Editing a minibinder against a bacterial HicB antitoxin

The target is a bacterial HicB family antitoxin from a type II toxin-antitoxin system.

Target sequence: MIYAYPCDIAPDESGELVVTFPDVPEAITGGRDSVEALRLAADALSAALAGYVHDQRDIPQPSTASSDQEVIAVPAVITAKLALYSAMRSQNITESDLAGRLGASPSSVRKLTDPDRPSRIGELQEALDAVGCRLVIDVTAA

Starting binder sequence: MKRYMKYKSNETEIIRLIDKKGDTYFLNRTKHMYFLASDGKIIKLKDEKEYEEVVKEVIKIVNQ

The predicted pose of the binder on its target:
Amino acid sequence: MIYAYPCDIAPDESGELVVTFPDVPEAITGGRDSVEALRLAADALSAALAGYVHDQRDIPQPSTASSDQEVIAVPAVITAKLALYSAMRSQNITESDLAGRLGASPSSVRKLTDPDRPSRIGELQEALDAVGCRLVIDVTAA
Amino acid sequence: MKRYMKYKSNETEIIRLIDKKGDTYFLNRTKHMYFLASDGKIIKLKDEKEYEEVVKEVIKIVNQ
Repeated sequence: MIYAYPCDIAPDESGELVVTFPDVPEAITGGRDSVEALRLAADALSAALAGYVHDQRDIPQPSTASSDQEVIAVPAVITAKLALYSAMRSQNITESDLAGRLGASPSSVRKLTDPDRPSRIGELQEALDAVGCRLVIDVTAA
Repeated sequence: MKRYMKYKSNETEIIRLIDKKGDTYFLNRTKHMYFLASDGKIIKLKDEKEYEEVVKEVIKIVNQ
């Protein structure tokens, strides 16, 4: 699963750029130029998606981008956390259940699914394996 | 069900508010401050004072 979302970039009344995400309407930001606006949009997107986890909601599915839209992905560690959260949610696996599978505490599992907390990618890989998922990392040219 | 939730990252703060009818409102602070109304209308807020006033006003609305 890739958490990459199309966004719209347009000037506001002051001439500054505003970035909006049709799939994640609460992820709004702006900047004086496209470099600043897109950087801040990536942060806003990450914050908004963390909100879905904290509220125990389904993560919005990315739409297909039109030719007029930019696509912004969340960082790799956040992608793994969102995937773990979504897998647990769809399989009705509790934090206590996963903690038991890993030999860890429920608070450790809460950290693994919390996009606002740091986690090691190896721990996320082990947790994903325990819920029947395989973490695959692909690196492409920018 | 929670009707006031706040999320923070390094450069973003988002407040989600849900009224008794289930209508959702957002206050969003990045470089600028925005209010997202339940009908999808986005309003750019002028300054910190207006942001705080809108937060208070929406909290009143969602608690009614």

All structures and effects on binding described here are computed estimates that have not been tested by experiment.

The first candidate makes the edit F26Y in the binder's third strand, where the phenylalanine packs against target E26. The edit is predicted to boost binding and is kept. Tyrosine packs against the same residue, so the contacts do not explain the gain, though a ring with a polar tip may be more comfortable beside a carboxylate.

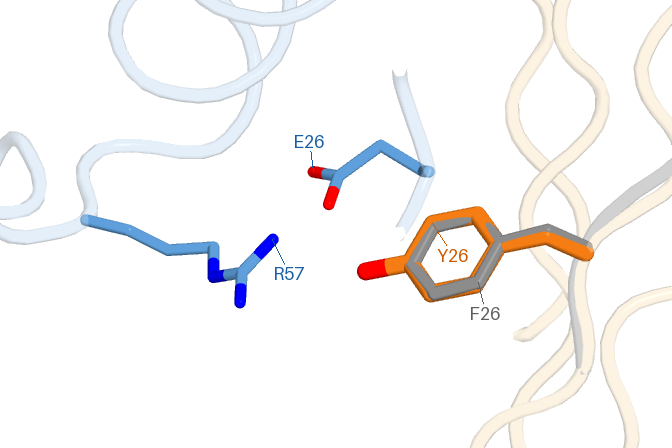
F26Y near target E26 and R57, with the old side chain in gray, the new one in orange and target residues in blue. These views use one predicted model apiece and draw its polar contacts as dashes; the text counts only contacts that most of the models share.

Next comes E11R, in a binder loop. The glutamate forms a salt bridge with target R39, packs on L40 and hydrogen-bonds to D43 through its backbone. This candidate is expected to be a much weaker binder and is dropped. Arginine keeps the backbone bond and packs on D43, but brings a positive charge close to R39. Trading attraction for repulsion probably accounts for much of the loss.

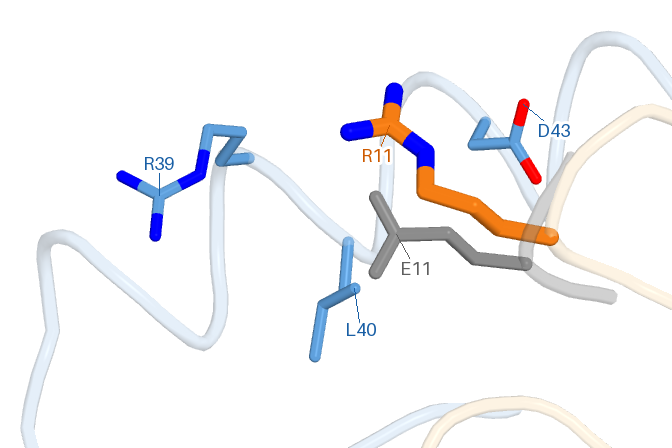
E11R with target R39, L40 and D43.

S9G removes a first-strand side chain that hydrogen-bonds to target D43 and packs on A47. Predicted binding is essentially unchanged, and serine stays. Glycine only grazes those residues, which suggests that the serine's contacts are worth little overall.

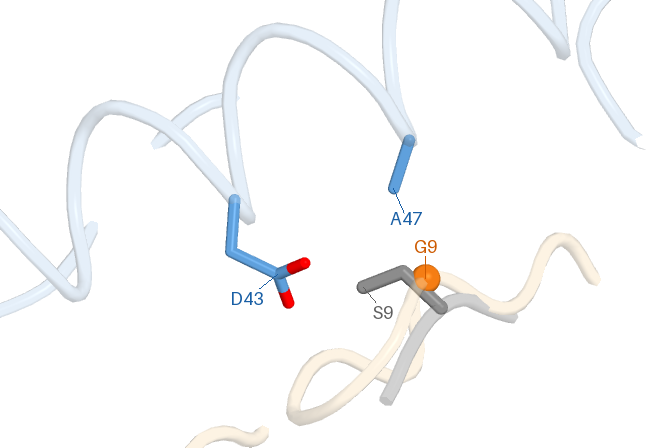
S9G with target D43 and A47.

E11L/I42M replaces both the glutamate paired with target R39 and a fifth-strand isoleucine resting on target I28. The pair is computed to be unfavorable and is set aside. Leucine packs on L40 and D43 but cannot form the salt bridge, while methionine still rests on I28. The missing charge pair is a plausible cause, consistent with E11R, although the methionine may contribute.

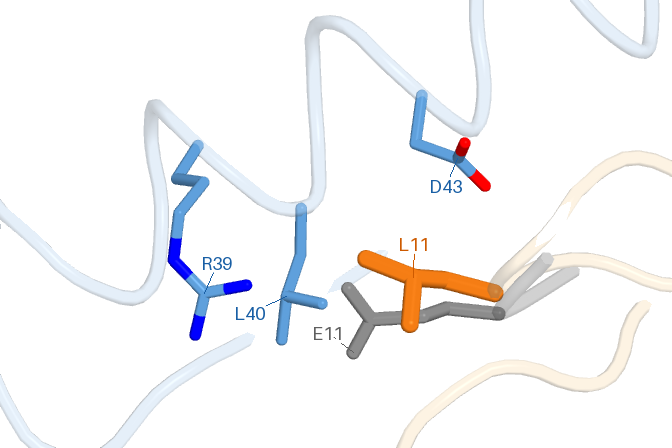
E11L with target R39, L40 and D43.

S9K puts a long, charged side chain in place of the serine beside target D43 and A47. It is predicted to diminish binding sharply and is rejected. Lysine reaches a salt bridge with target D116 and a hydrogen bond to the backbone of P115, but the bond to D43 disappears, and binder Y7 loses its hold on target D55. Since glycine is tolerated, the trouble probably lies in accommodating lysine more than in losing serine.

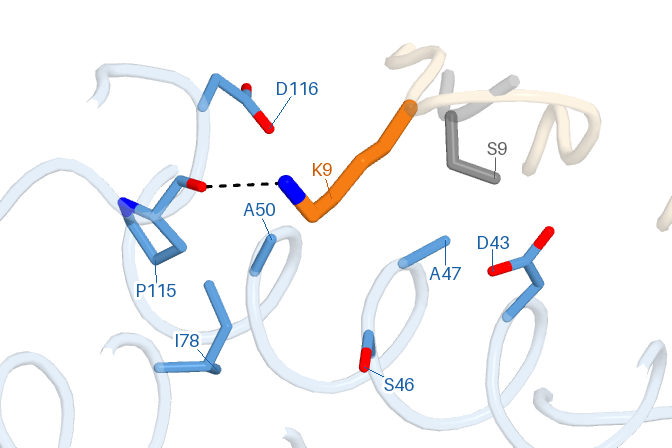
S9K with target D43, S46, A47, A50, I78, P115 and D116.

K31M edits a binder loop lysine that forms a salt bridge with target E36 while lying near the like charge of R32. The result is expected to be a weaker binder, so lysine remains. Methionine packs along target T29, G30 and G31, which apparently does not make up for the lost salt bridge, even with the repulsion removed.

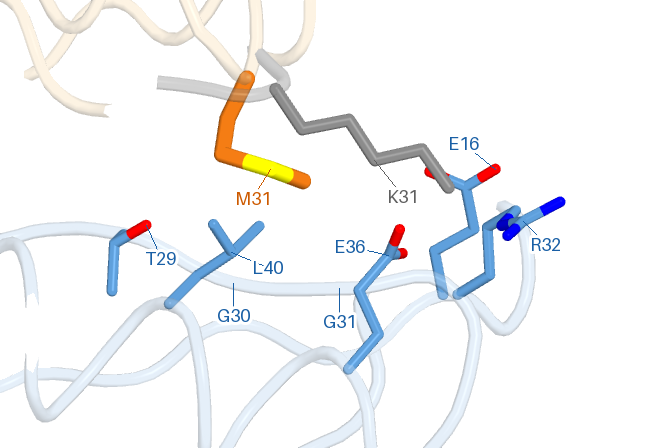
K31M with target E16, T29, G30, G31, R32, E36 and L40.

In the same loop, T30H replaces a threonine that packs on and hydrogen-bonds to target T29. This edit is computed to be strongly unfavorable and is discarded. Histidine lies against target D43 and A44 instead, and the whole binder shifts, with Y7 and S9 giving up their bonds to target D55 and D43 for bonds to D116. The ring may be too bulky for the original arrangement.

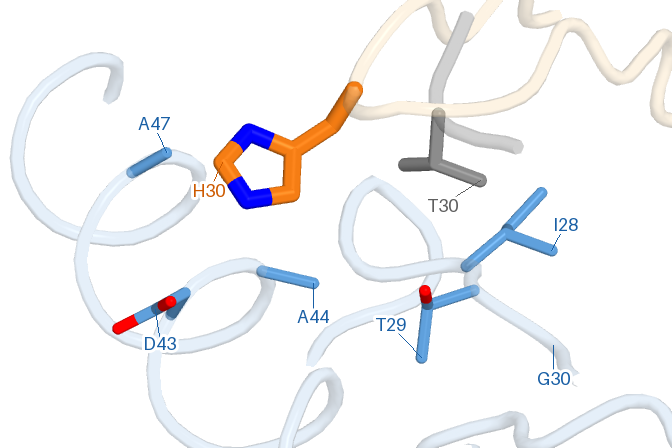
T30H with target I28, T29, G30, D43, A44 and A47.

V54A shortens a residue in the binder's helix that has no lasting contact with the target. The edit is predicted to diminish binding, and valine is retained. Alanine makes no lasting contact either, so the interface offers no explanation. Valine may help pack the binder's own fold.

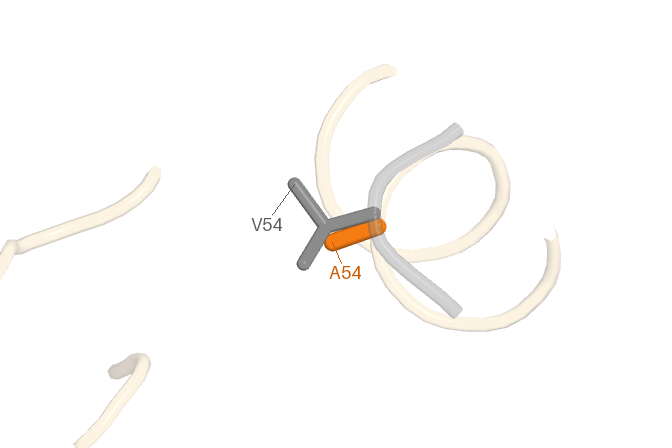
V54A, with no target residue close enough to be drawn.

The next candidate is A37Y/K44R. The alanine, in the binder's fourth strand, has no steady target contact, and the lysine, in the fifth, forms a salt bridge with target D12. Together the edits are predicted to boost binding, and both join F26Y in the best design so far. Tyrosine packs on target P25 and I28, while arginine pairs with D12 and E16 and hydrogen-bonds to S14. Covering a nonpolar patch and engaging an acidic one could each help, but their shares cannot be separated.

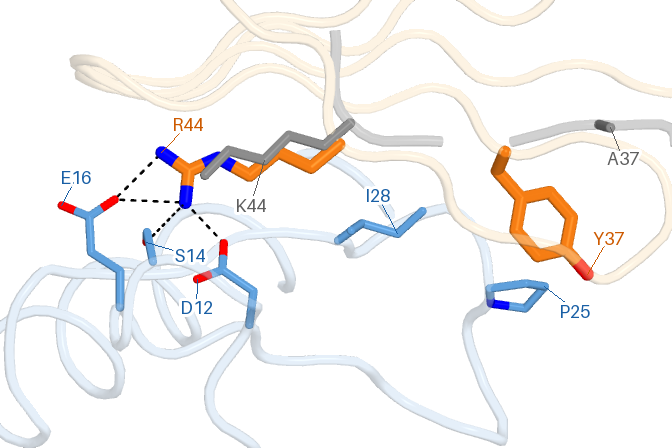
A37Y/K44R with target D12, S14, E16, P25 and I28.

I42Y changes the binder isoleucine that now packs on target T20 and I28. This candidate is expected to be a stronger binder and becomes the best design so far. Tyrosine keeps that packing and also reaches V18. Its broad ring probably covers this largely nonpolar surface more fully than isoleucine can.

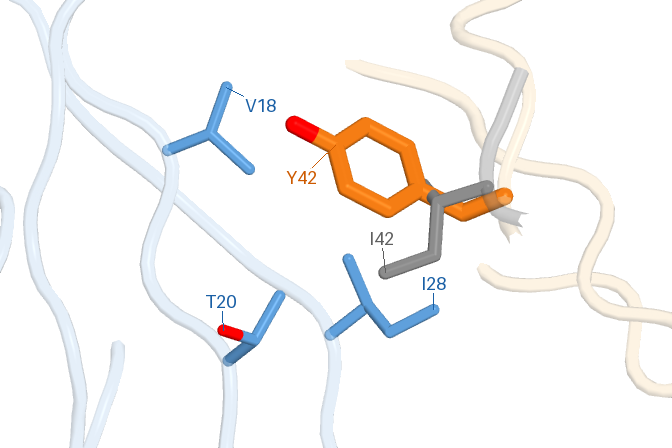
I42Y with target V18, T20 and I28.

T12V exchanges a hydroxyl for a methyl in the binder's second strand. The threonine packs on target D43, A44 and A47 and hydrogen-bonds to D43 through both side chain and backbone. The exchange is computed to be unfavorable and is not kept. Valine preserves the backbone bond but loses the side-chain bond and the contact with A47. The two residues have nearly the same shape, so the hydroxyl likely matters.

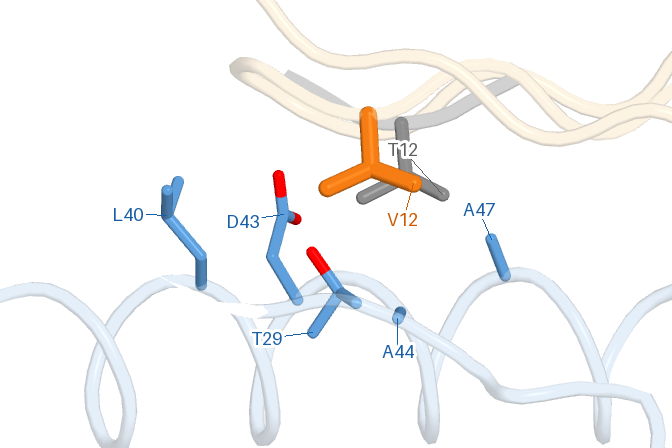
T12V with target T29, L40, D43, A44 and A47.

Y7T/S9Y alters neighboring side chains on the binder's first strand. The tyrosine packs on target G51, H54 and D55 and hydrogen-bonds to D55, while the serine contacts D43 and A47. The combination is predicted to boost binding and is carried forward. T7 hydrogen-bonds to the backbone of target A47 and packs on A47 and A50. Y9 spreads across D43, S46, A47, P75 and I78, and binder M5 settles onto G51 and H54. This redistributed packing seems to outweigh the loss of the salt bridge between binder E11 and target R39.

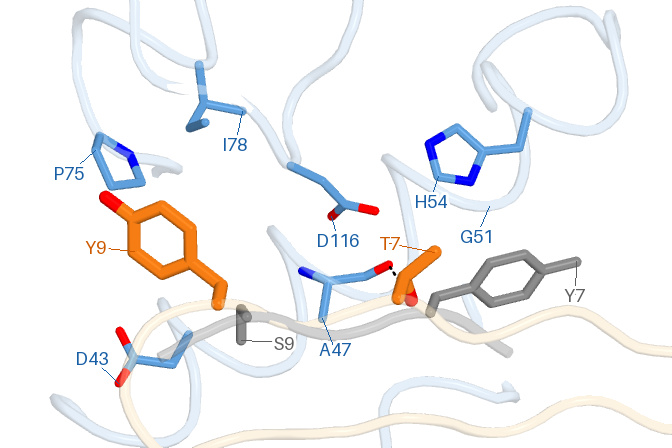
Y7T/S9Y with target D43, A47, G51, H54, P75, I78 and D116.

Y26F/R44K restores two starting residues, replacing the tyrosine on target E26 and the arginine that engages D12, S14 and E16. The candidate is expected to be a weaker binder, so neither edit stays. Phenylalanine and lysine keep the same partners, although binder Y37 loses contact with target E26 and I28. The result agrees with the earlier preference for Y26 and does not establish that arginine is better than lysine.

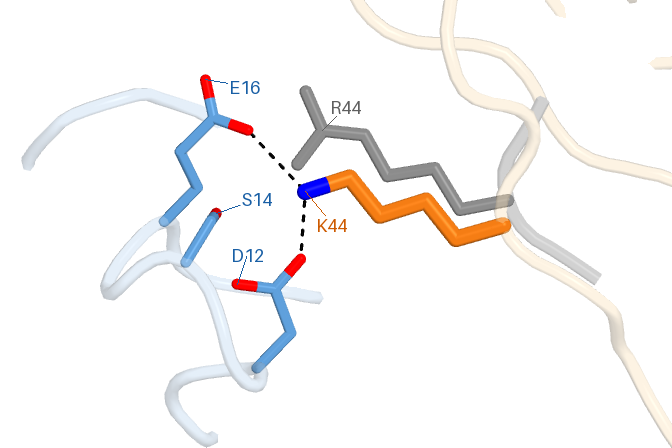
R44K with target D12, S14 and E16.

T12D introduces a charge where the binder's threonine now packs on target D43 and A44. It is predicted to diminish binding and is dropped. Aspartate gains a hydrogen bond to target T29 but places its negative charge beside D43. Taken with T12V, this suggests a site suited to a polar but uncharged side chain.

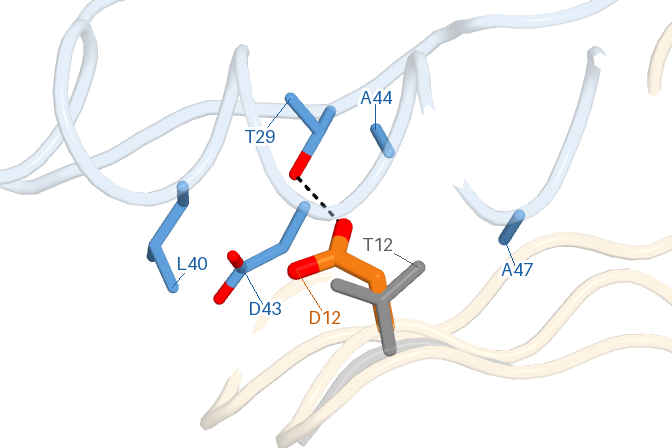
T12D with target T29, L40, D43, A44 and A47.

T7Y puts tyrosine back in place of the threonine that contacts target A47 and A50, leaving binder Y9 as it is. This is computed to be unfavorable, and threonine is retained. The ring regains target G51, H54 and D55, but binder M5 loses G51 and H54, and the bond to the A47 backbone is gone. With Y9 present, threonine probably helps both through its own bond and by leaving room for M5.

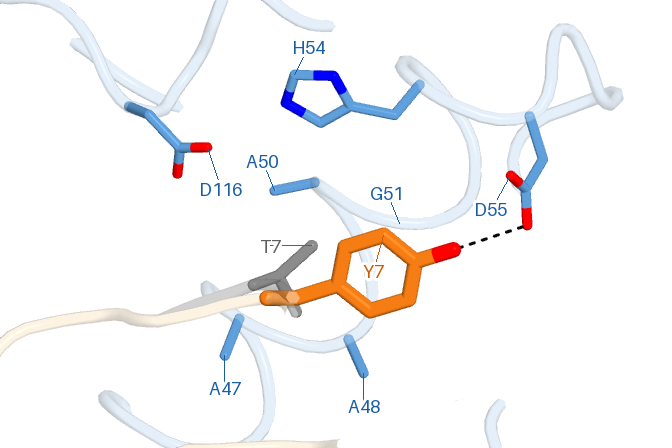
T7Y with target A47, A48, A50, G51, H54, D55 and D116.

M5K/N10Y replaces that methionine on target G51 and H54, along with a loop asparagine that packs on and hydrogen-bonds to target D43. The pair is predicted to diminish binding and is set aside. Lysine forms a salt bridge with D55 in place of the packing, and tyrosine hardly reaches D43. Either loss could be responsible.

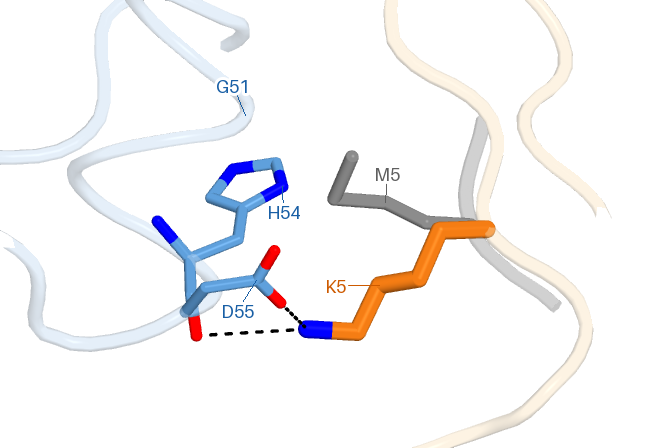
M5K with target G51, H54 and D55.

Y9G/R16Q removes the binder ring lying across target D43, S46, A47, P75 and I78, and changes a second-strand arginine that forms a salt bridge with D55. A weaker binder is expected, and the edits are rejected. Glycine makes only glancing contact with D43 and A47, while glutamine keeps a hydrogen bond to D55 without the charge pairing. Both changes could plausibly contribute.

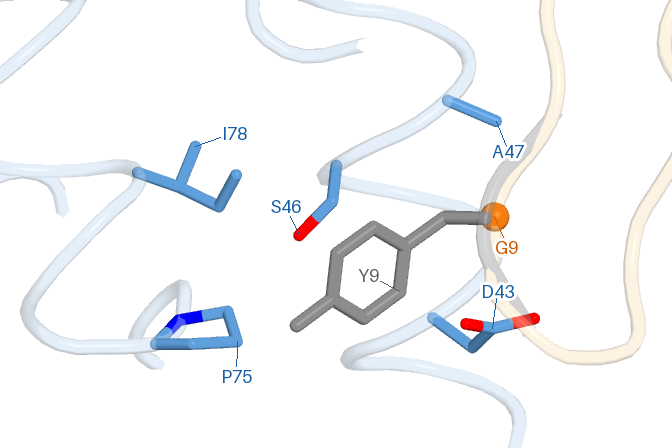
Y9G with target D43, S46, A47, P75 and I78.

The best design overall carries Y7T/S9Y/F26Y/A37Y/I42Y/K44R. It is expected to be a much stronger binder than the starting design, and its interface is modeled with confidence.

Final binder sequence: MKRYMKTKYNETEIIRLIDKKGDTYYLNRTKHMYFLYSDGKYIRLKDEKEYEEVVKEVIKIVNQ

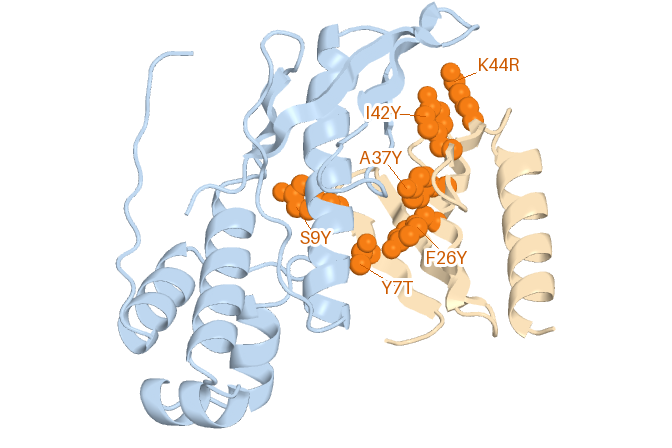
The final complex, with the target in pale blue, the binder in pale orange and side chains that differ from the start as orange spheres.

Along the target's helical surface from D43 to D55, the predictions favor a tyrosine at binder position 9, reaching toward target P75 and I78, together with a small threonine at 7 that leaves room for M5. Target D43 appears to suit neutral polar neighbors such as binder N10 and T12, and binder R16 supplies a positive partner for target D55.

On the target's strands and nearby loops, the favored design places tyrosines at binder positions 26, 37 and 42, covering target E26, the P25 and I28 patch, and V18 and T20. A positive side chain at binder position 44 meets target D12 and E16. The support for Y26 and Y42 comes from single edits, whereas Y9, Y37 and R44 are only ever changed alongside another residue.

The predictions argue against arginine at binder position 11 near target R39, lysine at 9, aspartate or valine at 12, histidine at 30, methionine at 31 and alanine at 54. Several of these gain a salt bridge or hydrogen bond and still lose predicted binding, so a new contact is best judged together with whatever it displaces.